The target is an iron-sulfur cluster biosynthesis family protein from an unclassified Ligilactobacillus. Its site combines aromatic side chains with loops carrying several acidic residues.

Target sequence: MKLTVTAAAEEKLAKYNTPGTLFVLDFEDGVGLSKQGSGTCSFDKEFTLVIADHQTDLSDYQKQLDATYGTWYYKGYSAAFMDSDMTLTVNPRYSNLELKGNRSGLLSADLRIKDVRGKQLTPAHIEE

Starting design, a 64-residue helical minibinder: MSAKEQIREYLKNMSDEEKAENAKIIILALFELLKGASGANRKEYKSAIKLSLKIFREAALAAQ

This is the structural model for those sequences.
Amino acid sequence: MKLTVTAAAEEKLAKYNTPGTLFVLDFEDGVGLSKQGSGTCSFDKEFTLVIADHQTDLSDYQKQLDATYGTWYYKGYSAAFMDSDMTLTVNPRYSNLELKGNRSGLLSADLRIKDVRGKQLTPAHIEE
Amino acid sequence: MSAKEQIREYLKNMSDEEKAENAKIIILALFELLKGASGANRKEYKSAIKLSLKIFREAALAAQ
Repeated sequence: MKLTVTAAAEEKLAKYNTPGTLFVLDFEDGVGLSKQGSGTCSFDKEFTLVIADHQTDLSDYQKQLDATYGTWYYKGYSAAFMDSDMTLTVNPRYSNLELKGNRSGLLSADLRIKDVRGKQLTPAHIEE
Repeated sequence: MSAKEQIREYLKNMSDEEKAENAKIIILALFELLKGASGANRKEYKSAIKLSLKIFREAALAAQ
């Protein structure tokens, strides 16, 4: 599973990419590092880019992307909502990150960044 | 019957593999419906998406 990070996207990520930084493509299924404290889920953000390090509990993120920039992990079952070839790019008008796939097109129109380095996060539970 | 109750009823007797595939179809359909929704429908669709994601995740992990 490949991730091409464009030069423009690299520029946006450079400030986070210090030694020991790990990137996580976190599928917003209500479980994982990207959980917000609010009771509201937008679902127009199917993924969040989480900034982690080797102290972060990545036990749910055992799969690695073949990325052109940085070290990237993801939840294995979330592959069902991803493409074999993905591109992380920058929208030239709004300067937000976008995730695109070779079959699906736009996988995330506004891929937001959440930096969890130095925190201990518990997995969220989806209520019925 | 609520959307959540309909989803549970529809999926309840499926195998883990069938649940994962059908929950994914439901999730993608609900994402599309949410794009055009307003008011109370947005809340119901979000609640249904949360349930469908939970079922998908559990079924996909169990099928490994």

At the start, the binder's helix 2 rests Lys24, Ile27 and Leu28 against target Phe81, and Phe31 against target Phe43. Helix 3 supplies most other contacts, reaching from that Phe43 loop to the target's helical Tyr77, Ala80 and Phe81. From helix 1, Arg8 forms a salt bridge with target Glu128.

All structures and outcomes here are predictions from a model, untested by experiment. Each trial makes swaps in the best binder so far, called the parent, which is replaced only when a variant ranks higher.

## Trial 1

Q: What do p.Ile27Ser and p.Phe31Ile, both in helix 2, do?

A: They are predicted to be tolerated, without gain, so the parent stays. Ser27 lets go of target Phe81, and Ile31 leaves target Phe43, only grazing Glu46. Binder Arg57 loses its salt bridge to target Asp29, but binder Leu53 now reaches Phe81, which may compensate.

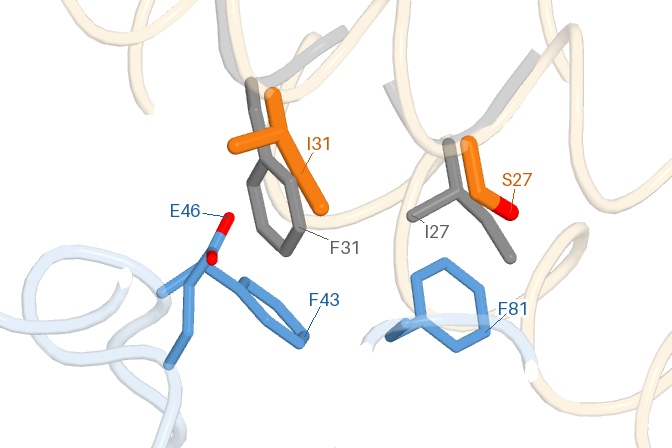
The swaps p.Ile27Ser and p.Phe31Ile, with old side chains gray, new ones orange, and target Phe43, Glu46 and Phe81 blue. The close-ups each come from a single predicted structure, whose polar contacts are dashed; the discussion ignores those that don't recur across predictions.

## Trial 2

Q: How does p.Lys4Asn in helix 1 fare with p.Leu53Ile in helix 3?

A: The variant ranks lower and cannot be placed reliably. Binder Lys4 only brushes target Glu128, whereas Leu53 lies against target Phe27, Asp29 and Phe43. Isoleucine, branched near the backbone, may fit there poorly, though neither swap is isolated.

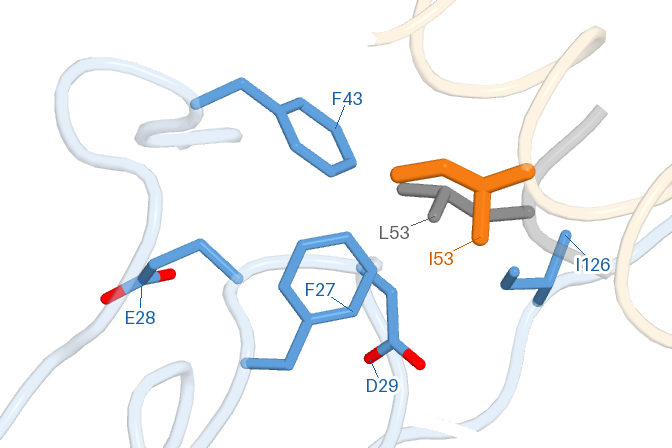
The swap p.Leu53Ile among target Phe27, Asp29 and Phe43.

## Trial 3

Q: What follows from p.Phe31Met with p.Lys54Arg in helix 3?

A: Computed binding holds about level, and neither swap is kept. Met31 gives up target Phe43, while Arg54 trades lysine's salt bridge with target Glu128 for contact with Ile126. Binder Arg57 also loses its bridge. The contacts do not explain why these losses cost so little.

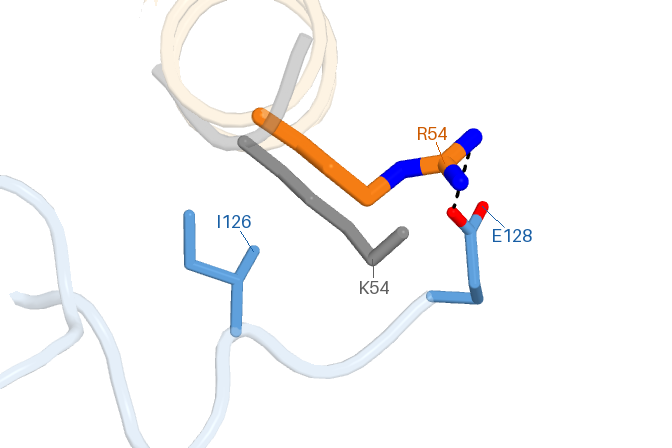
The swap p.Lys54Arg beside target Ile126 and Glu128.

## Trial 4

Q: What happens with p.Leu34Ile in helix 2 and p.Leu53His?

A: Predicted affinity rises sharply, and this becomes the parent. Ile34 settles against target Phe43, which leucine only skims. His53 keeps target Phe27 and Asp29 and exchanges Phe43 for Cys41; its polar ring may suit this partly aromatic, partly acidic spot.

Binder Phe31 also gains target Asp44 and Lys45, while binder Arg57 trades its salt bridge for a hydrogen bond to target Tyr77. Either swap, or both, could be responsible.

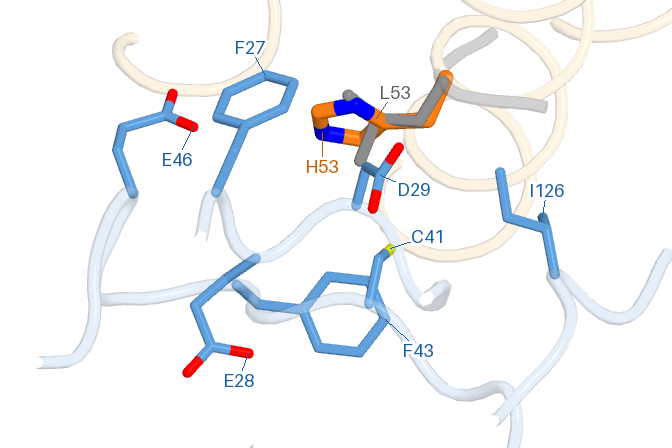
The swap p.Leu53His among target Phe27, Asp29, Cys41 and Phe43.

## Trial 5

Q: How does the design respond to p.Phe31Tyr with p.Phe56Leu in helix 3?

A: Computed binding goes down. Tyr31 keeps target Phe43, Asp44 and Lys45 but loses Glu46. Leu56 keeps target Tyr77 and Phe81 but loses Ala80, perhaps covering this patch less well than a ring does. Binder Arg57's hydrogen bond to Tyr77 also disappears.

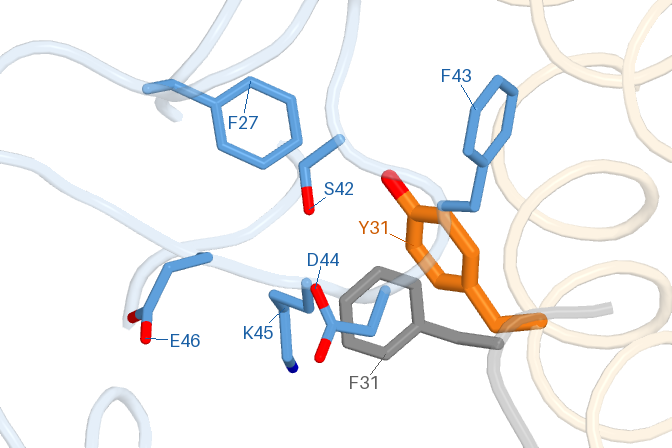
The swap p.Phe31Tyr beside target Phe43, Asp44, Lys45 and Glu46.

## Trial 6

Q: What is the effect of p.Ile27Thr with p.Phe31Arg?

A: The pair is predicted to be damaging. Thr27 still meets target Phe81. Arg31 gains a salt bridge to target Glu46 and a hydrogen bond to the Phe43 backbone, but leaves Asp44 and Lys45. The new polar bonds may not repay the hydrophobic surface given up.

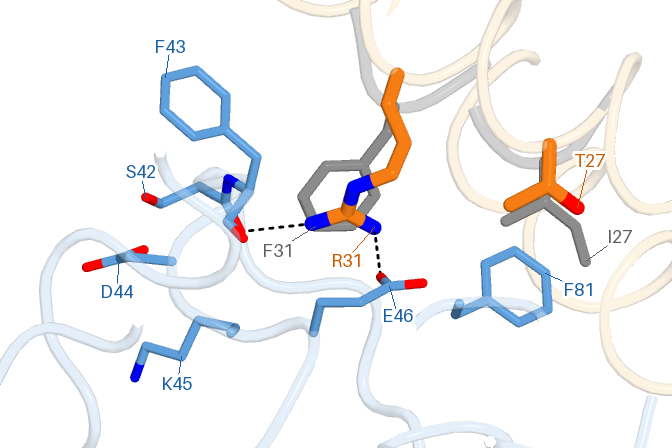
The swaps p.Ile27Thr and p.Phe31Arg with target Phe43, Glu46 and Phe81.

## Trial 7

Q: What if p.Ile27Thr comes with p.Lys24Arg?

A: The variant ranks far lower, with no dependable bound structure. In the parent, Lys24 hydrogen-bonds to the backbone of target Ala80 and joins Ile27 against target Phe81. A bulkier charged tip and a more polar neighbour may together unsettle this patch.

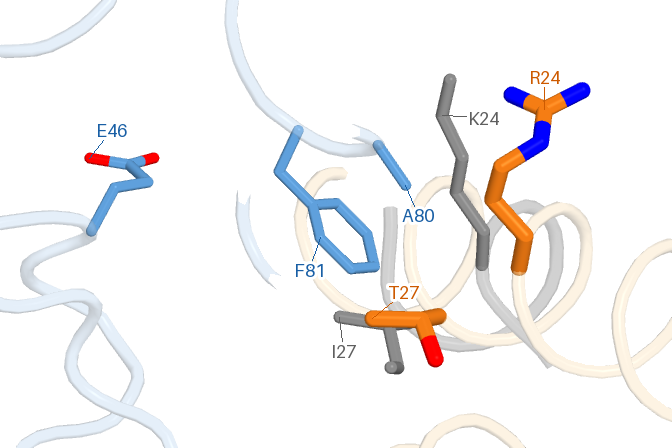
The swaps p.Lys24Arg and p.Ile27Thr with target Glu46, Ala80 and Phe81.

## Trial 8

Q: How do p.Lys24Glu and p.Phe56Leu fare together?

A: Predicted affinity falls steeply, and the binder's placement becomes uncertain. Both original side chains meet target Ala80 and Phe81. Glutamate cannot donate lysine's hydrogen bond and leucine offers less surface, so this patch plausibly loses support from both helices.

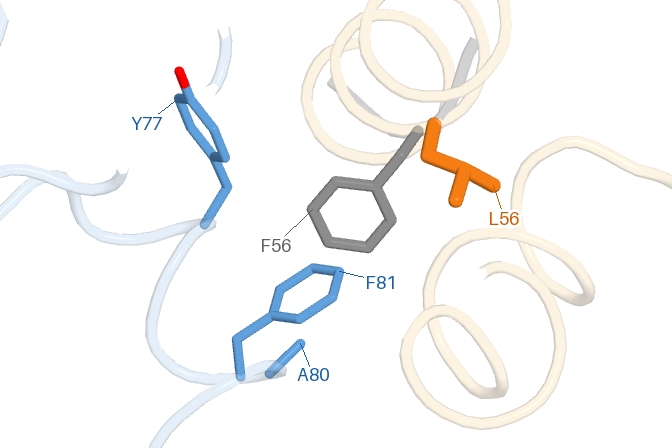
The swap p.Phe56Leu, overlaid on the parent's pose, with target Tyr77, Ala80 and Phe81.

## Trial 9

Q: What do the adjacent swaps p.His53Phe and p.Lys54Arg do?

A: They are predicted to be advantageous, and both are carried forward. Phe53 keeps histidine's contacts with target Phe27, Asp29 and Cys41. Arg54 retains target Ile126, but binder positions 8 and 54 lose their salt bridges to target Glu128.

Meanwhile, binder Lys50 pairs with target Glu127, and binder Arg57 exchanges its hydrogen bond to target Tyr77 for a salt bridge and backbone hydrogen bond with Asp29. The gain may lie in this rearrangement.

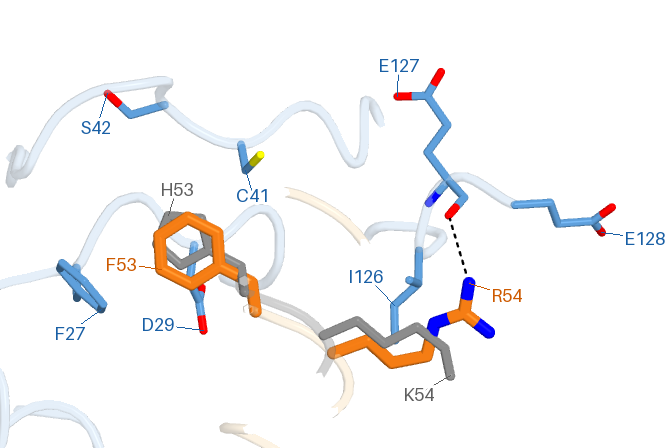
The swaps p.His53Phe and p.Lys54Arg with target Phe27, Asp29, Cys41, Ile126 and Glu128.

## Trial 10

Q: What comes of p.Phe31Tyr with p.Arg54Lys?

A: The design ranks lower. Tyr31 touches the same target loop residues as phenylalanine, and Lys54 leaves target Ile126 to regain the Glu128 bridge. Binder Lys50 slips off target Cys41, but the contacts offer no clear cause.

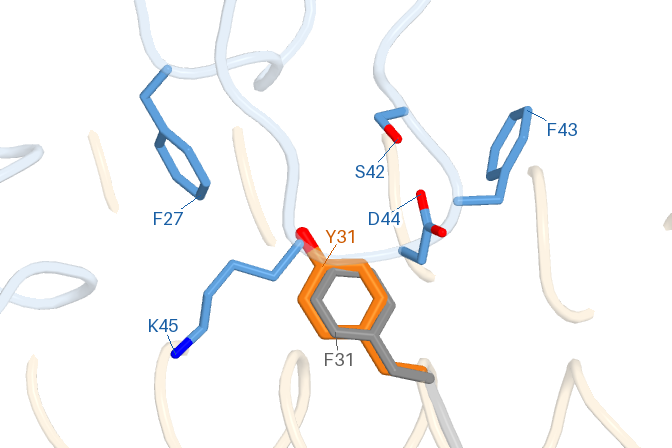
The swap p.Phe31Tyr near target Phe43, Asp44 and Lys45.

## Trial 11

Q: How do p.Lys50Ile and p.Leu61Ala, both in helix 3, affect the design?

A: Computed binding goes down sharply, and no trustworthy complex emerges. The parent's Lys50 lies along target Cys41 and Phe43 and pairs with Glu127, while its Leu61 covers target Tyr77. Isoleucine removes the charge and alanine shortens the reach; either could matter.

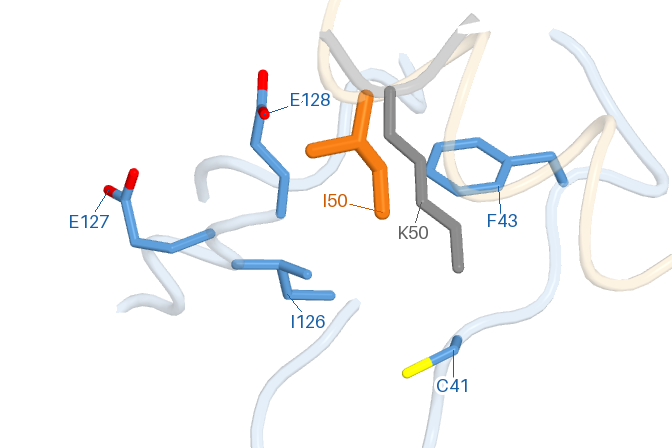
The swap p.Lys50Ile with target Cys41, Phe43 and Glu127.

## Trial 12

Q: What happens when p.Arg54Lys accompanies p.Ala63Val, near the end of helix 3?

A: Predicted affinity is about unchanged, and the parent stays. Lys54 loses target Ile126 without finding a steady partner, and binder position 63 has none before or after. Binder Lys50's bridge to target Glu127 also goes, suggesting that both lost contacts are dispensable.

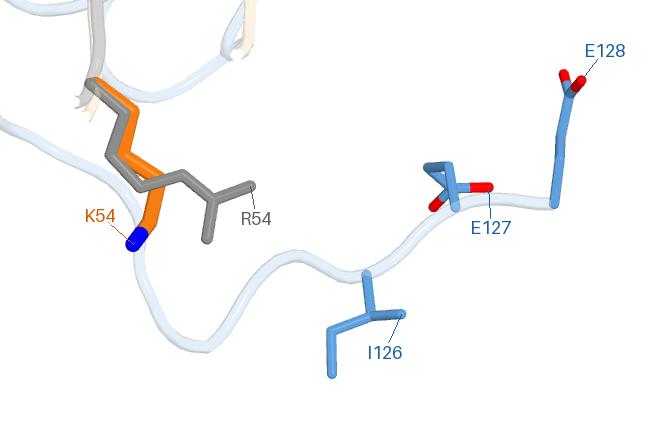
The swap p.Arg54Lys near target Ile126, Glu127 and Glu128.

## Trial 13

Q: What is the result of p.Phe31Met with p.Phe56Met?

A: The pair is predicted to be severely damaging, leaving the binding arrangement unresolved. The parent's Phe31 lies on the target's Phe43 loop, and its Phe56 spans target Tyr77, Ala80 and Phe81. Flexible methionines may replace flat rings poorly. Met31 is tolerated in trial 3, which points toward position 56, although that parent differs.

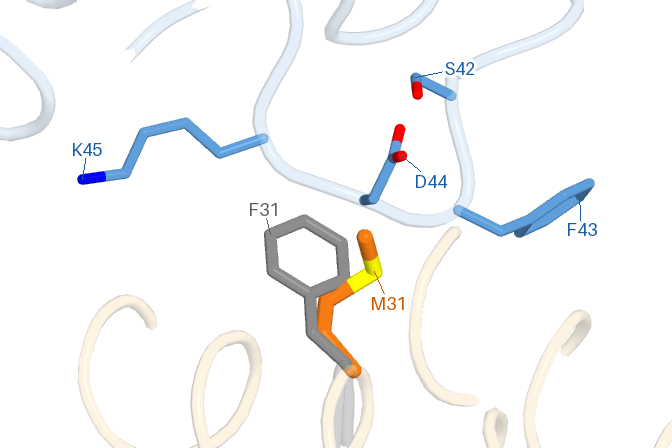
The swap p.Phe31Met, overlaid on the parent's pose, with target Phe43, Asp44 and Lys45.

## Trial 14

Q: What do p.Arg57Leu and p.Ala60Leu do in helix 3?

A: The variant ranks far lower and finds no reliable position. The parent's Arg57 bonds to target Asp29 and lies against Val31, Tyr77 and Ile126; leucine cannot make those polar bonds. Binder Ala60 just grazes Tyr77, so a larger residue might also crowd it.

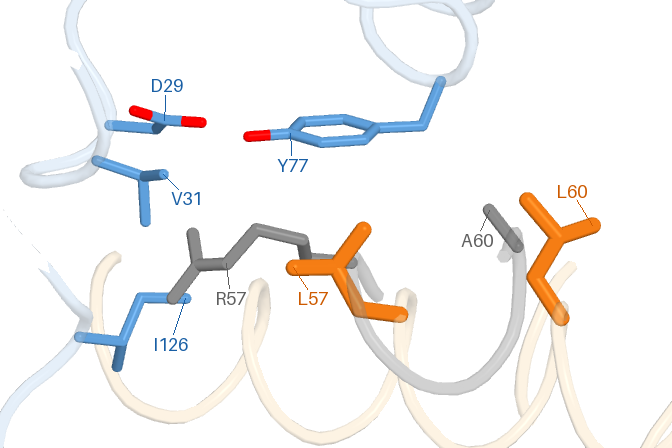
The swaps p.Arg57Leu and p.Ala60Leu with target Asp29, Val31, Tyr77 and Ile126.

## Trial 15

Q: How does p.Phe31His fare alongside p.Phe56Met?

A: Predicted affinity falls a long way, with no convincing bound model. Histidine keeps a ring for the target's Phe43 loop, though a smaller, more polar one. As in trial 13, removing the ring between target Tyr77 and Phe81 is a plausible but unproven cause.

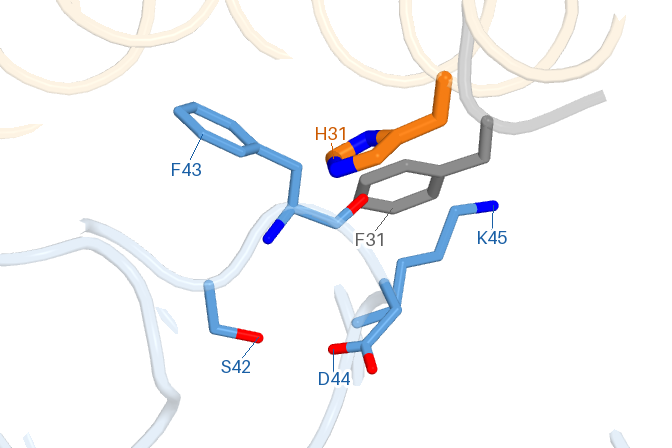
The swap p.Phe31His beside target Phe43, Asp44 and Lys45.

## Trial 16

Q: What follows from p.Lys24Leu with p.Arg57Leu?

A: Computed binding goes far down, and the new contacts cannot be read with confidence. Leucine can reproduce neither Lys24's hydrogen bond to target Ala80 nor Arg57's bonds to target Asp29. Hydrophobic bulk alone seems insufficient at one or both positions.

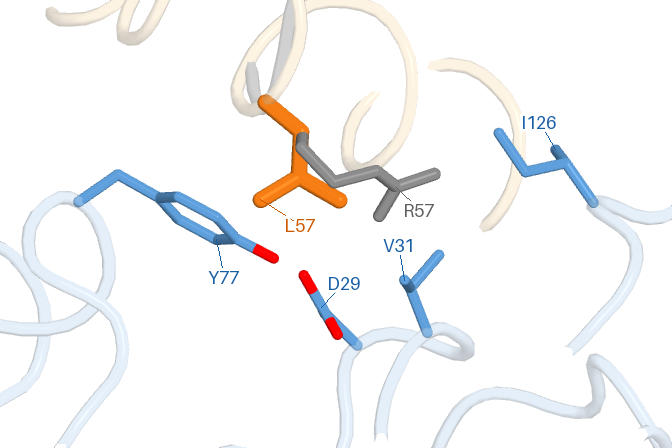
The swap p.Arg57Leu, overlaid on the parent's pose, with target Asp29, Val31 and Tyr77.

## Trial 17

Q: What happens with p.Phe31Tyr and p.Phe53Leu?

A: This combination ranks lower. Tyr31 keeps target Asp44 but moves from Phe43 and Lys45 to Glu46, while Leu53 shifts from target Cys41 to Phe43. Binder Lys50 also loses Cys41, and Arg57 its bonds to target Asp29. A ring at position 53 may help seat these neighbours.

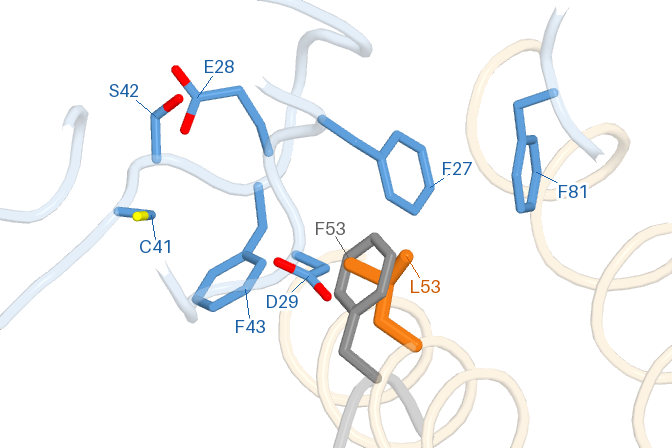
The swap p.Phe53Leu among target Phe27, Asp29, Cys41 and Phe43.

## Trial 18

Q: What is the effect of p.Arg54Lys with p.Leu61Glu?

A: The swaps are predicted to be highly damaging. Lys54 moves from target Ile126 to Glu128, Glu61 abandons target Tyr77, and binder Ile49 and Lys50 lose target Phe43. Since Lys54 is tolerated in trial 12, the likelier cause is a charge replacing leucine beside the tyrosine ring.

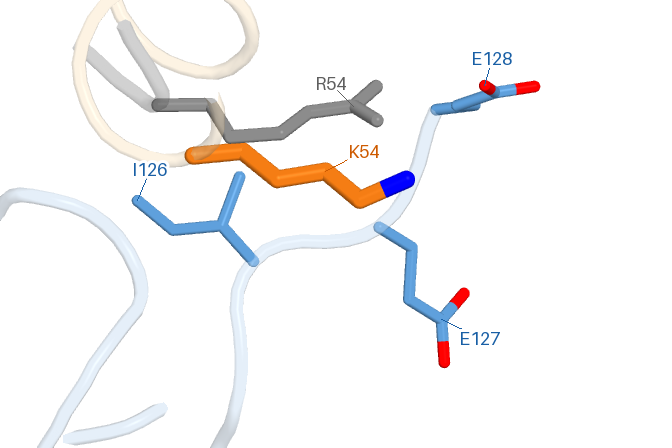
The swap p.Arg54Lys with target Ile126, Glu127 and Glu128.

## Trial 19

Q: How do p.Phe31Tyr and p.Phe53His fare together?

A: Predicted affinity rises, making this the parent. Tyr31 keeps target Phe43, Asp44 and Lys45, and His53 keeps target Phe27, Asp29 and Cys41, while binder Lys50 loses its bridge to target Glu127. These contacts do not explain the gain. Tyr31 appears in lower-ranking variants in trials 5, 10 and 17, so its effect may depend on the accompanying swap.

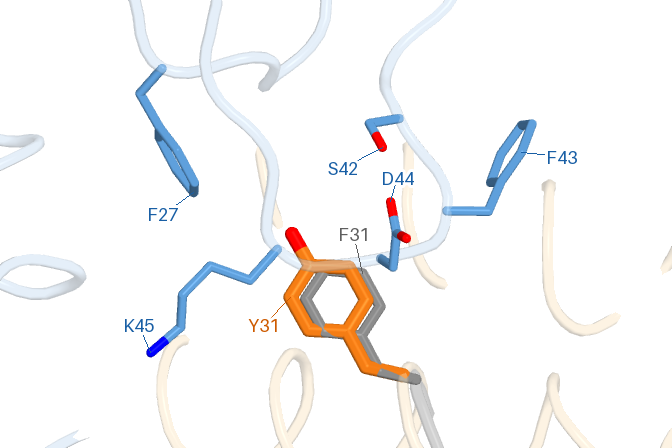
The swap p.Phe31Tyr with target Phe27, Phe43, Asp44 and Lys45.

## The resulting design

The best design overall comes from trial 19. It carries p.Phe31Tyr, p.Leu34Ile, p.Leu53His and p.Lys54Arg, ranks far higher than the start, and has a confidently predicted interface.

Final sequence: MSAKEQIREYLKNMSDEEKAENAKIIILALYELIKGASGANRKEYKSAIKLSHRIFREAALAAQ

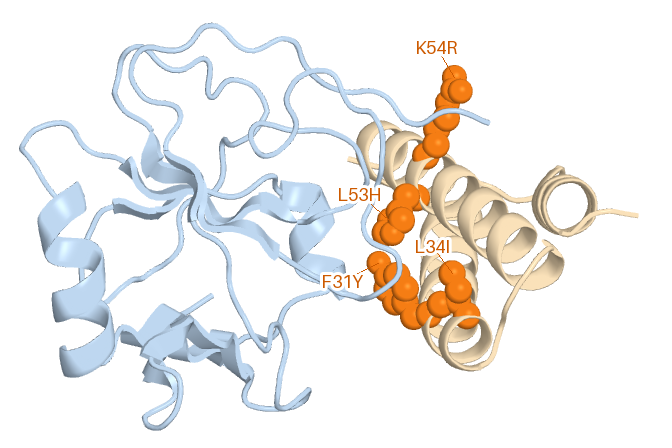
The whole final complex, with the target pale blue, the binder pale orange, and side chains that differ from the start as orange spheres.

## What this target wants

Because swaps come in pairs, preferences at single positions are inferences. On the target's Tyr77, Ala80 and Phe81 patch, the predictions favor hydrophobic cover from binder Phe56, Ile27, Leu28 and Leu61, with Lys24 adding a hydrogen bond to the target backbone.

Around the target's Phe43 loop, they favor phenylalanine or tyrosine at binder position 31, supported by Ile34, Ile49 and the long stems of Lys46 and Lys50. Against target Phe27, Asp29 and Cys41, they favor a ring at binder position 53, with His53 alongside Tyr31 ranking highest. Nearby, binder Arg57 offers a positive charge for target Asp29 and a long side chain for Val31 and Tyr77. Binder position 54 accepts lysine or arginine, and salt bridges to target Glu127 and Glu128 appear optional.

The predictions disfavor designs that replace binder Lys24, Lys50, Phe56 or Arg57, shorten or charge Leu61, or give up the ring at position 53. Extra polar bonds are no assurance of a higher rank when they come at the expense of hydrophobic cover.